Our target was a (2Fe-2S) ferredoxin domain-containing protein from Proteocatella, possibly just one domain of it: MVEVVICVGSSCHMKGSYRVVQTFKEMAQEHGVSDKINIKASFCMKNCVNGISTSVDGQLISGVNISNAPDRFLEFILPKAVSDNS

We started from this antibody Fv, numbered sequentially along each chain: VH: QVQLVQSGAEVKKPGASVKVSCKASGYDFYYYAMHWVRQAPGQRLEWMGWILSILDQTKYSQKFQGRVTITRDTSASTAYMELSSLRSEDTAVYYCAGPDTDGRKGSALAYWGQGTLVTVSS VL: DIQMTQSPSTLSASVGDRVTITCRASQSVDSDLAWYQQKPGKAPKLLIYDASSLQSGVPSRFSGSGSGTEFTLTISSLQPDDFATYYCQQLLEEPLTFGQGTKVEIK

A model of the two together, with the target as the first chain:
């Protein structure tokens, strides 16, 4: 189970964090990995530099925003989701 | 255009439970968090928890953990807050509230229900 | 938990006065702070978000400032509609705590 945590605090909400949540949820469905990914929201991520604070299995990923969220999913989330039970 | 409409006032005895509803219209309840906040007479506002429907995720203030349950019916655009084992100290107005869906305004609670008075008396 | 402390608890003022309300956090909340106005029998109304940003539809006589642990709400020229109770709320981390409130009363 890949743990994805997305900040929905004030600064990240201004940057579109709820849209990123929606994008990751949709892409998990599109790629058939919804049962491999646990997406959670959190207020306190403490790392809101240059994008929406996002972690994958406890590791921060950089520069997440509305426009690049699909690429970030493909780069950092999908490979982990398929490697555990592919 | 956003409306949060809550269920009516309730009178309960100690030990009972209460379930308050909050129906959203003009607010994208599936994609944005819904918070519950209460206010006892003459007291400060007190955050109880939130639900985010798209993730089926709830968070509760530790003060209410074990007594509060926040649920939703996504098809009815309705959130619920249930508080069990009621005491006289739980007499309060209970509000649902949510952030502005305009992404430029942060997570501050821009929309509020009208409030639901719950009175707990023996 | 982050504790929010407002001062004063009660403030008496006249129409036209400049009013300043202070909110202090027990630890830094960066700029993740909101201000609300509440009148008796009514739900709170959001005034200020992100410490200093004015919510749509709120008169420009309201302003917010501060960051970290100390914040102020200022009403530049108090109007009759402004007699109410004001609350700050931190939005950095759960539980999302409120201050105890500041009641602004007519002098």
């Amino acid at each position: 189970m890949v743990e994805v945590v997305i900040c929905v605090g004030s600064s990240c909400h201004m940057k579109g964090s709820y849209r990123v949540v929606q994008t990751f949820k949709e892409m998990a469905q599109e790629h058939g990995v919804s049962d491999k990914i646990n997406i959670k929201a959190s207020f306190c991520m403490k790392n809101c530099v240059n994008g929406i604070s996002t972690s994958v299995d406890g590791q921060l990923i950089s520069g997440v925003n509305i426009s690049n969220a699909p690429d970030r999913f493909l780069e950092f989330i999908l490979p982990k989701a398929v490697s555990d039970n592919s | 255009q956003v409306q949060l409409v809550q269920s009516g006032a309730e009178v309960k005895k100690p030990g009972a439970s209460v379930k308050v509803s909050c129906k959203a219209s003009g607010y994208d309840f599936y994609y944005y968090a819904m918070h519950w906040v209460r206010q006892a007479p003459g007291q400060r506002l007190e955050w109880m928890g939130w639900i985010l429907s798209i993730l089926d995720q709830t968070k509760y203030s530790q003060k209410f953990q074990g007594r509060v349950t926040i649920t939703r019916d996504t098809s009815a655009s309705t959130a619920y807050m249930e508080l069990s084992s009621l005491r006289s100290e739980d007499t309060a107005v209970y509000y649902c509230a949510g952030p502005d869906t305009d992404g430029r305004k942060g997570s501050a609670l821009a929309y509020w229900g009208q409030g639901t008075l719950v009175t707990v008396s023996s | 938990d982050i504790q929010m402390t407002q001062s004063p608890s009660t403030l008496s003022a006249s129409v036209g006065d400049r009013v300043t309300i202070t909110c202090r956090a027990s630890q830094s909340v960066d700029s993740d702070l909101a201000w609300y106005q509440q009148k008796p029998g009514k739900a709170p109304k959001l005034l200020i978000y992100d410490a200093s940003s004015l919510q749509s539809g709120v008169p420009s006589r309201f302003s917010g400032s501060g960051s970290g642990t100390e914040f102020t709400l200022t009403i530049s020229s108090l109007q009759p509609d402004d007699f109410a109770t004001y609350y700050c709320q931190q939005l950095l981390e759960e539980p999302l705590t409120f201050g105890q409130g500041t009641k602004v009363e007519i002098k």

The heavy-chain loops met the target's helical residues, including His13, Tyr18 and Gln22, and its strand from Ile39 to Ala41. The light chain reached Met14 and Cys44, and both chains touched Ser10 and Phe43. All the structures and binding effects I'll describe were computed, not measured. Each design was made from the best one so far, which I'll call the template.

## Design 1: CDR-H1 and CDR-H2

Heavy-chain Y31V with L52I appeared beneficial to predicted binding. Where Tyr31 had rested on the target's Gln22, the compact valine reached Tyr18 as well, while Ile52 stayed on Tyr18 as leucine had. Better nonpolar cover of that ring may have helped, though we couldn't credit either mutation alone. Both entered the template.

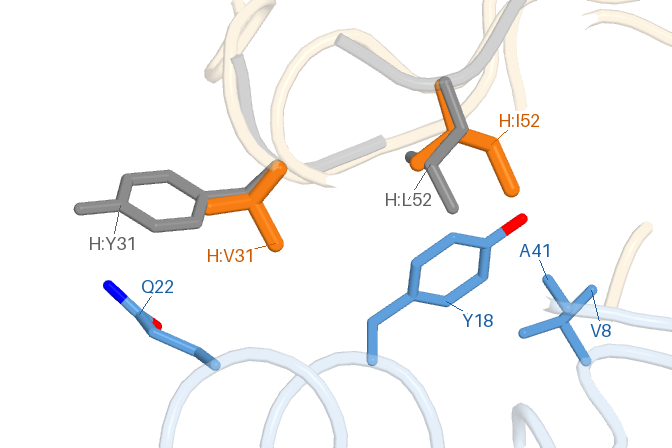
Heavy-chain Y31V and L52I near target Tyr18 and Gln22, with old side chains gray, new ones orange and target residues blue. Dashes in these pictures mark polar contacts in a single prediction; the text counts only contacts that most of the models share.

## Design 2: CDR-H2 and CDR-L3

With heavy-chain L55E and light-chain E94K, the template was predicted to remain by far the better binder. Leu55 had nestled among the target's Val21, Lys25, Ile39, Lys40 and Ala41, and Glu94 had lain against Phe43. The variant couldn't be placed reliably. Burying a charge on Leu55's largely nonpolar patch was a plausible cause, but the charge reversal at 94 may have contributed.

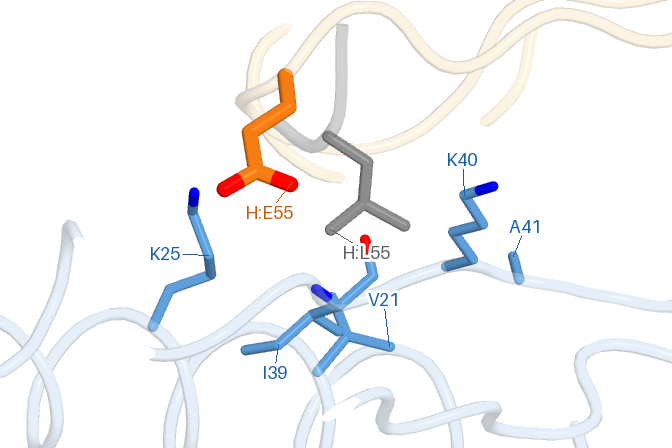
Heavy-chain L55E, laid onto the template's pose, near target Val21, Ile39 and Ala41.

## Design 3: CDR-H2 and CDR-L3

Heavy-chain L55K with light-chain L91I: a far worse binder in the model. Again, no dependable pose emerged. Leu91 had only grazed the target's Ser10 and Phe43, so suspicion fell on position 55, which seemed to want a hydrophobic side chain over either charge.

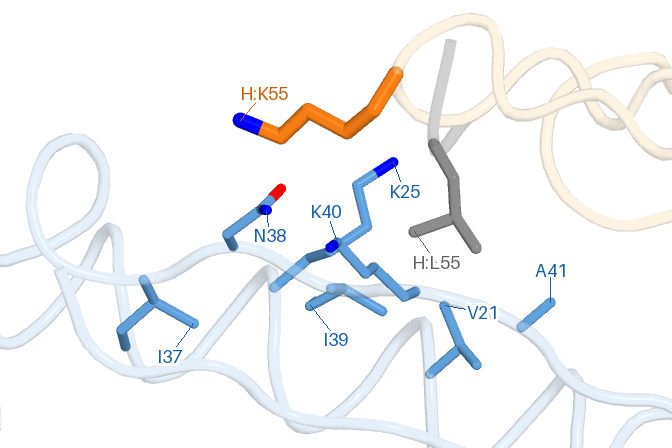
Heavy-chain L55K near target Val21, Lys25 and Ile39 to Ala41.

## Design 4: CDR-H1 and CDR-L3

Heavy-chain Y32Q with light-chain L96I appeared detrimental to computed binding. Tyr32 had packed against the target's His13 and Tyr18 and hydrogen-bonded to Arg19, whereas glutamine merely brushed the first two. Ile96 kept leucine's contact with Phe43, making the missing aromatic ring the likelier explanation.

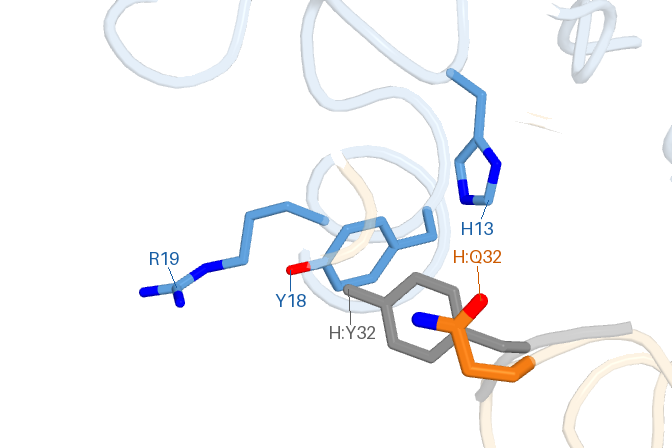
Heavy-chain Y32Q beside target His13, Tyr18 and Arg19.

## Design 5: CDR-H1

With heavy-chain V31L, the template was about matched as a predicted binder. Leucine covered the same target residues, Tyr18 and Gln22, while heavy-chain Ile54 slipped off Gln22. The extra carbon seemed to buy nothing, and valine stayed.

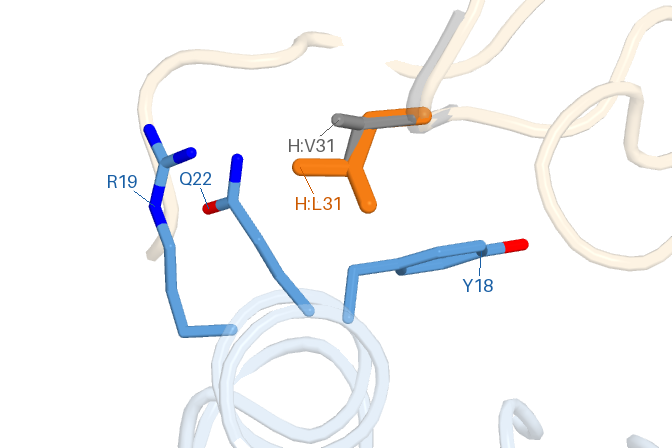
Heavy-chain V31L beside target Tyr18, Arg19 and Gln22.

## Design 6: CDR-H2

Heavy-chain I54T: a worse binder, by prediction. Isoleucine had lain along the target's Gln22 and Lys25. Threonine instead hydrogen-bonded to Gln22 and, through its own backbone, to Lys25, while heavy-chain Ile52 lost Tyr18 and Leu55 lost Lys25. Hydrogen bonds must compete with water, and these apparently didn't repay the lost packing.

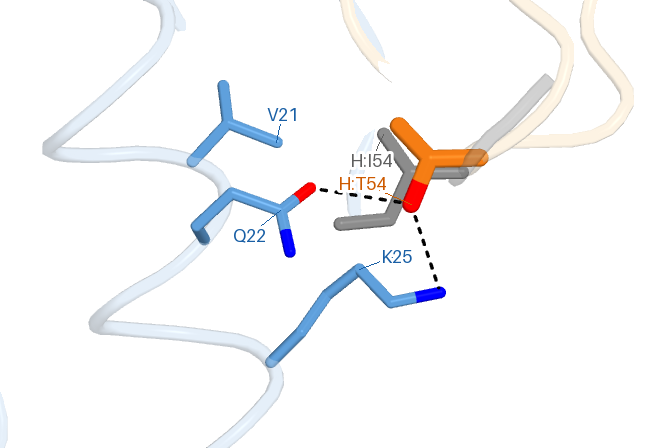
Heavy-chain I54T near target Val21, Gln22 and Lys25.

## Design 7: CDR-L3

Light-chain E94Q appeared inconsequential for modelled binding. Glutamine leaned on the target's Phe43 just as glutamate had, although neighboring Glu93 let go of Cys44. The negative charge therefore looked dispensable, but the template kept Glu94.

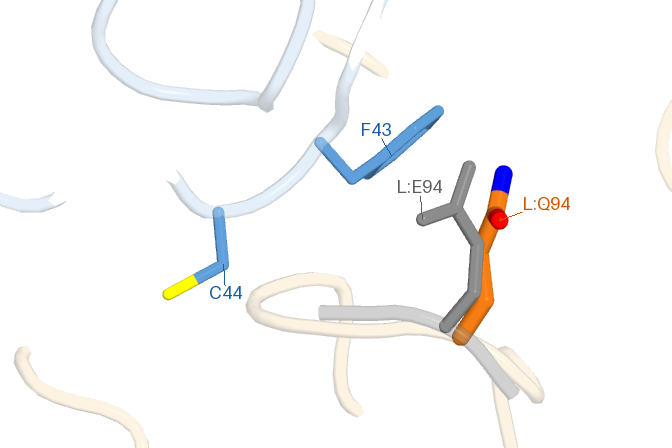
Light-chain E94Q beside target Phe43 and Cys44.

## Design 8: CDR-H1

With heavy-chain A33L, the template was outperformed as a predicted binder. Alanine had scarcely reached the target's Tyr18; leucine packed against both Tyr18 and Phe43. Filling the space between those rings presumably outweighed heavy-chain Trp50 losing its contact with Phe43. Leu33 was carried forward.

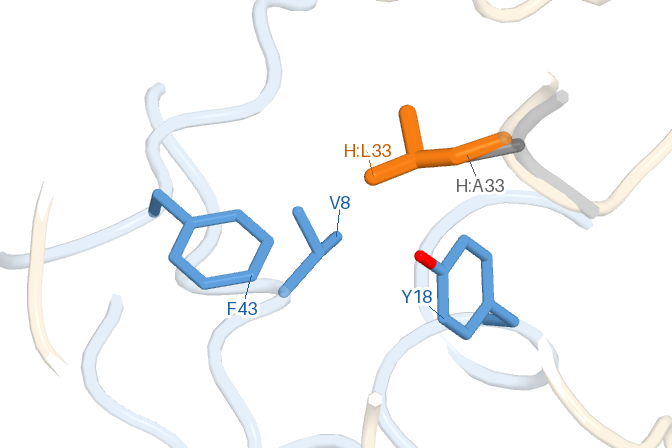
Heavy-chain A33L among target Val8, Tyr18 and Phe43.

## Design 9: CDR-H3

Heavy-chain D102F: essentially no change in predicted binding. Aspartate had only skimmed the target's His13, and phenylalanine found no lasting contact. A large hydrophobic side chain seemed of little use with nothing to lie against, so Asp102 stayed.

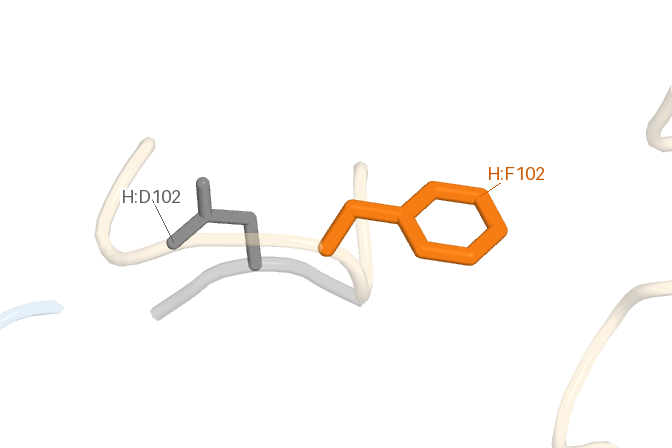
Heavy-chain D102F, with no target residue close enough to be drawn.

## Design 10: CDR-H3

Heavy-chain G103D appeared beneficial to computed binding. Glycine had made a backbone-to-backbone hydrogen bond with the target's Met14. Aspartate traded that for packing and a hydrogen bond with His13, plus a salt bridge to Arg19. Heavy-chain Asp28 and Tyr32 also engaged Arg19, although Ser107 lost its bond to the backbone of Ser10. Pairing the arginine's positive charge probably drove the gain, and Asp103 joined the template.

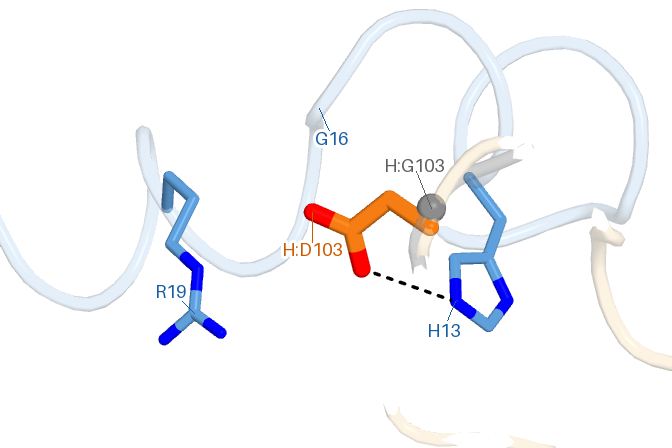
Heavy-chain G103D near target His13, Gly16 and Arg19.

## Design 11: CDR-H1

With heavy-chain Y32L, the template was expected to remain the better binder. Tyrosine had spanned the target's His13, Tyr18 and Arg19, hydrogen-bonding to the last; leucine kept only Tyr18. Heavy-chain Leu33 and Ile52 came off Tyr18, and Asp103 lost its hydrogen bond to His13, despite some new packing elsewhere. Hydrophobicity alone apparently couldn't replace tyrosine.

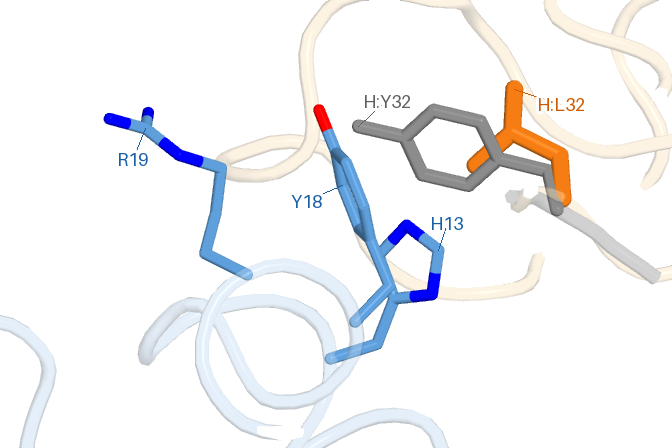
Heavy-chain Y32L beside target His13, Tyr18 and Arg19.

## Design 12: CDR-H2 and CDR-L3

Heavy-chain L55A with light-chain E93D: a far worse predicted binder. Alanine gave up leucine's packing on the target's Val21 and strand, making only a backbone hydrogen bond to Lys40, and heavy-chain contacts with His13 and Arg19 thinned. Asp93 still touched Cys44, as glutamate had. That pointed to position 55, suggesting it needed bulk as well as nonpolar character.

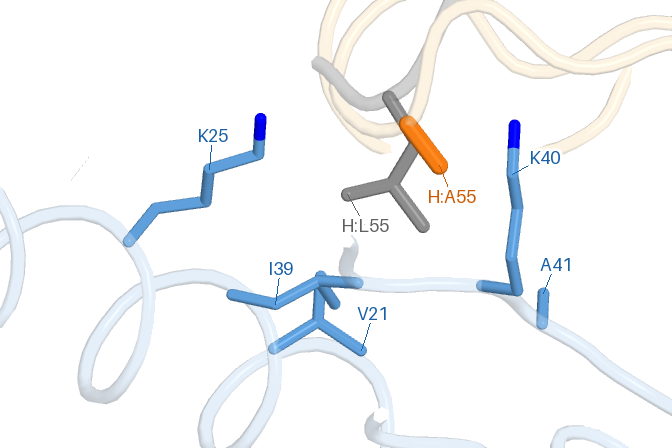
Heavy-chain L55A near target Val21, Lys25 and Ile39 to Ala41.

## Design 13: CDR-H3 and CDR-L3

Heavy-chain S107T with light-chain L91I appeared detrimental to modelled binding. Like serine, threonine touched the target's Ser10 and Phe43, but it swapped a hydrogen bond to His13 for packing there and another bond to Ser10. Ile91 settled onto Ser10, which leucine had hardly met. Meanwhile, heavy-chain Asp103 lost its His13 hydrogen bond and Tyr32 its packing on Arg19. The disturbance around His13 may have outweighed the new contacts.

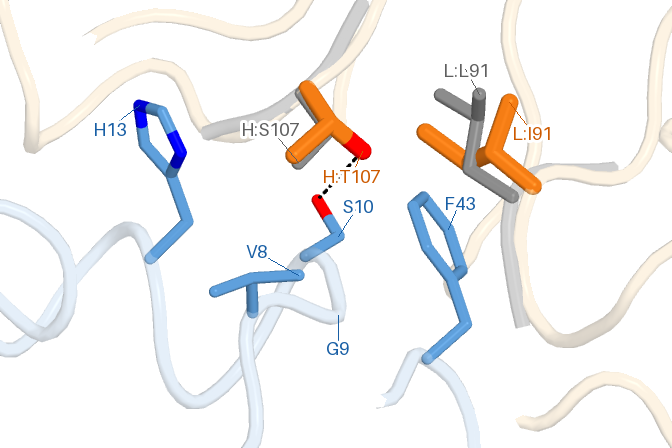
Heavy-chain S107T and light-chain L91I near target Ser10, His13 and Phe43.

## Design 14: CDR-L3

With light-chain L91I and L92F, the template was roughly matched in predicted binding. Ile91 again packed on the target's Ser10, and Phe92 stayed as peripheral to Phe43 as leucine had been. Some heavy-chain contacts with Arg19 dropped away without evident cost, which the structures didn't explain. Neither mutation was kept, but the tolerance of Ile91 here cast suspicion on its earlier partners, heavy-chain Lys55 and Thr107.

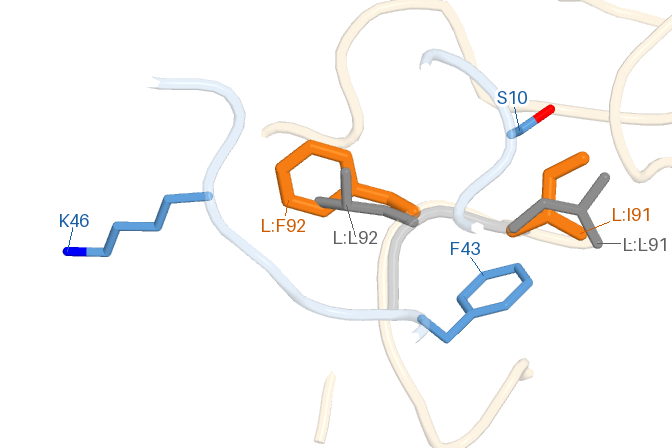
Light-chain L91I and L92F near target Ser10, Phe43 and Lys46.

## Design 15: CDR-H1

Heavy-chain Y32Q, this time alone: a worse computed binder. Glutamine hydrogen-bonded to the target's His13 and packed on Tyr18, but lost tyrosine's hold on Arg19. As with leucine here, heavy-chain Leu33 and Ile52 left Tyr18, and Asp103 lost its hydrogen bond to His13. Tyrosine thus seemed to organize its neighbors as well as making contacts of its own.

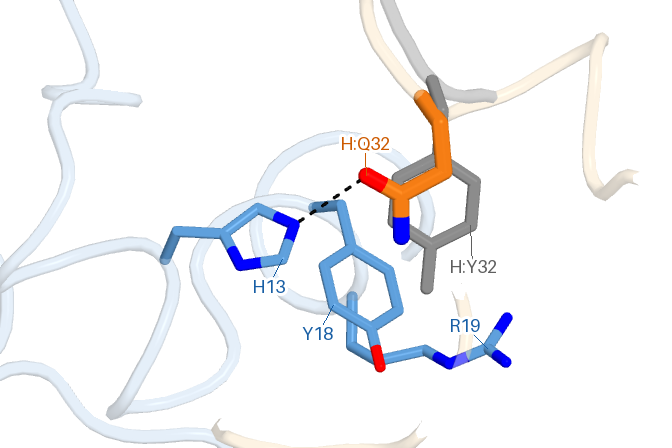
Heavy-chain Y32Q beside target His13, Tyr18 and Arg19.

## What the target wanted

The best overall was design 10, carrying heavy-chain Y31V, A33L, L52I and G103D. It had a confidently modelled interface and was predicted to bind far better than the starting antibody.

Here is its sequence: VH: QVQLVQSGAEVKKPGASVKVSCKASGYDFYVYLMHWVRQAPGQRLEWMGWIISILDQTKYSQKFQGRVTITRDTSASTAYMELSSLRSEDTAVYYCAGPDTDDRKGSALAYWGQGTLVTVSS VL: DIQMTQSPSTLSASVGDRVTITCRASQSVDSDLAWYQQKPGKAPKLLIYDASSLQSGVPSRFSGSGSGTEFTLTISSLQPDDFATYYCQQLLEEPLTFGQGTKVEIK

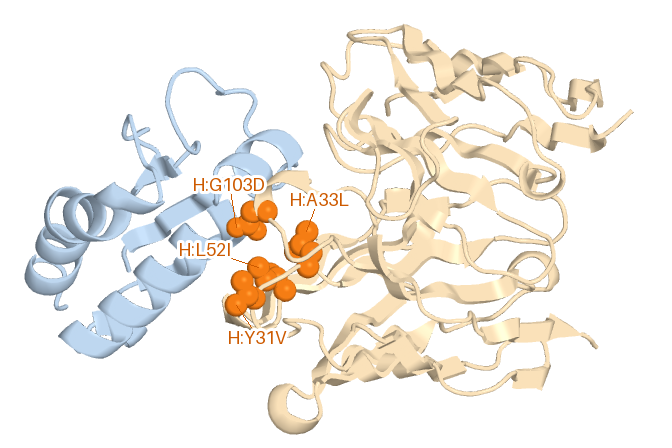
The final complex, with the target pale blue, the antibody pale orange and side chains that differ from the start as orange spheres.

The predictions favored hydrophobic heavy-chain residues along the target's helix and strand: valine or leucine at 31 and isoleucine at 52 on Tyr18, leucine at 33 between Tyr18 and Phe43, and isoleucine at 54 along Gln22 and Lys25. Leu55, against Val21 and the strand, looked especially important, although it was never mutated alone.

Around the target's His13 and Arg19, they favored more specific chemistry from the heavy chain: tyrosine's ring and hydroxyl at 32, an aspartate at 103, and probably the small serine at 107.

The mutations tried at heavy-chain 102 and light-chain 92, and the neutral glutamine at light-chain 94, offered no predicted gain. What the models argued against was charging or shrinking heavy-chain 55, trading the packing at 54 for hydrogen bonds, and giving up Tyr32.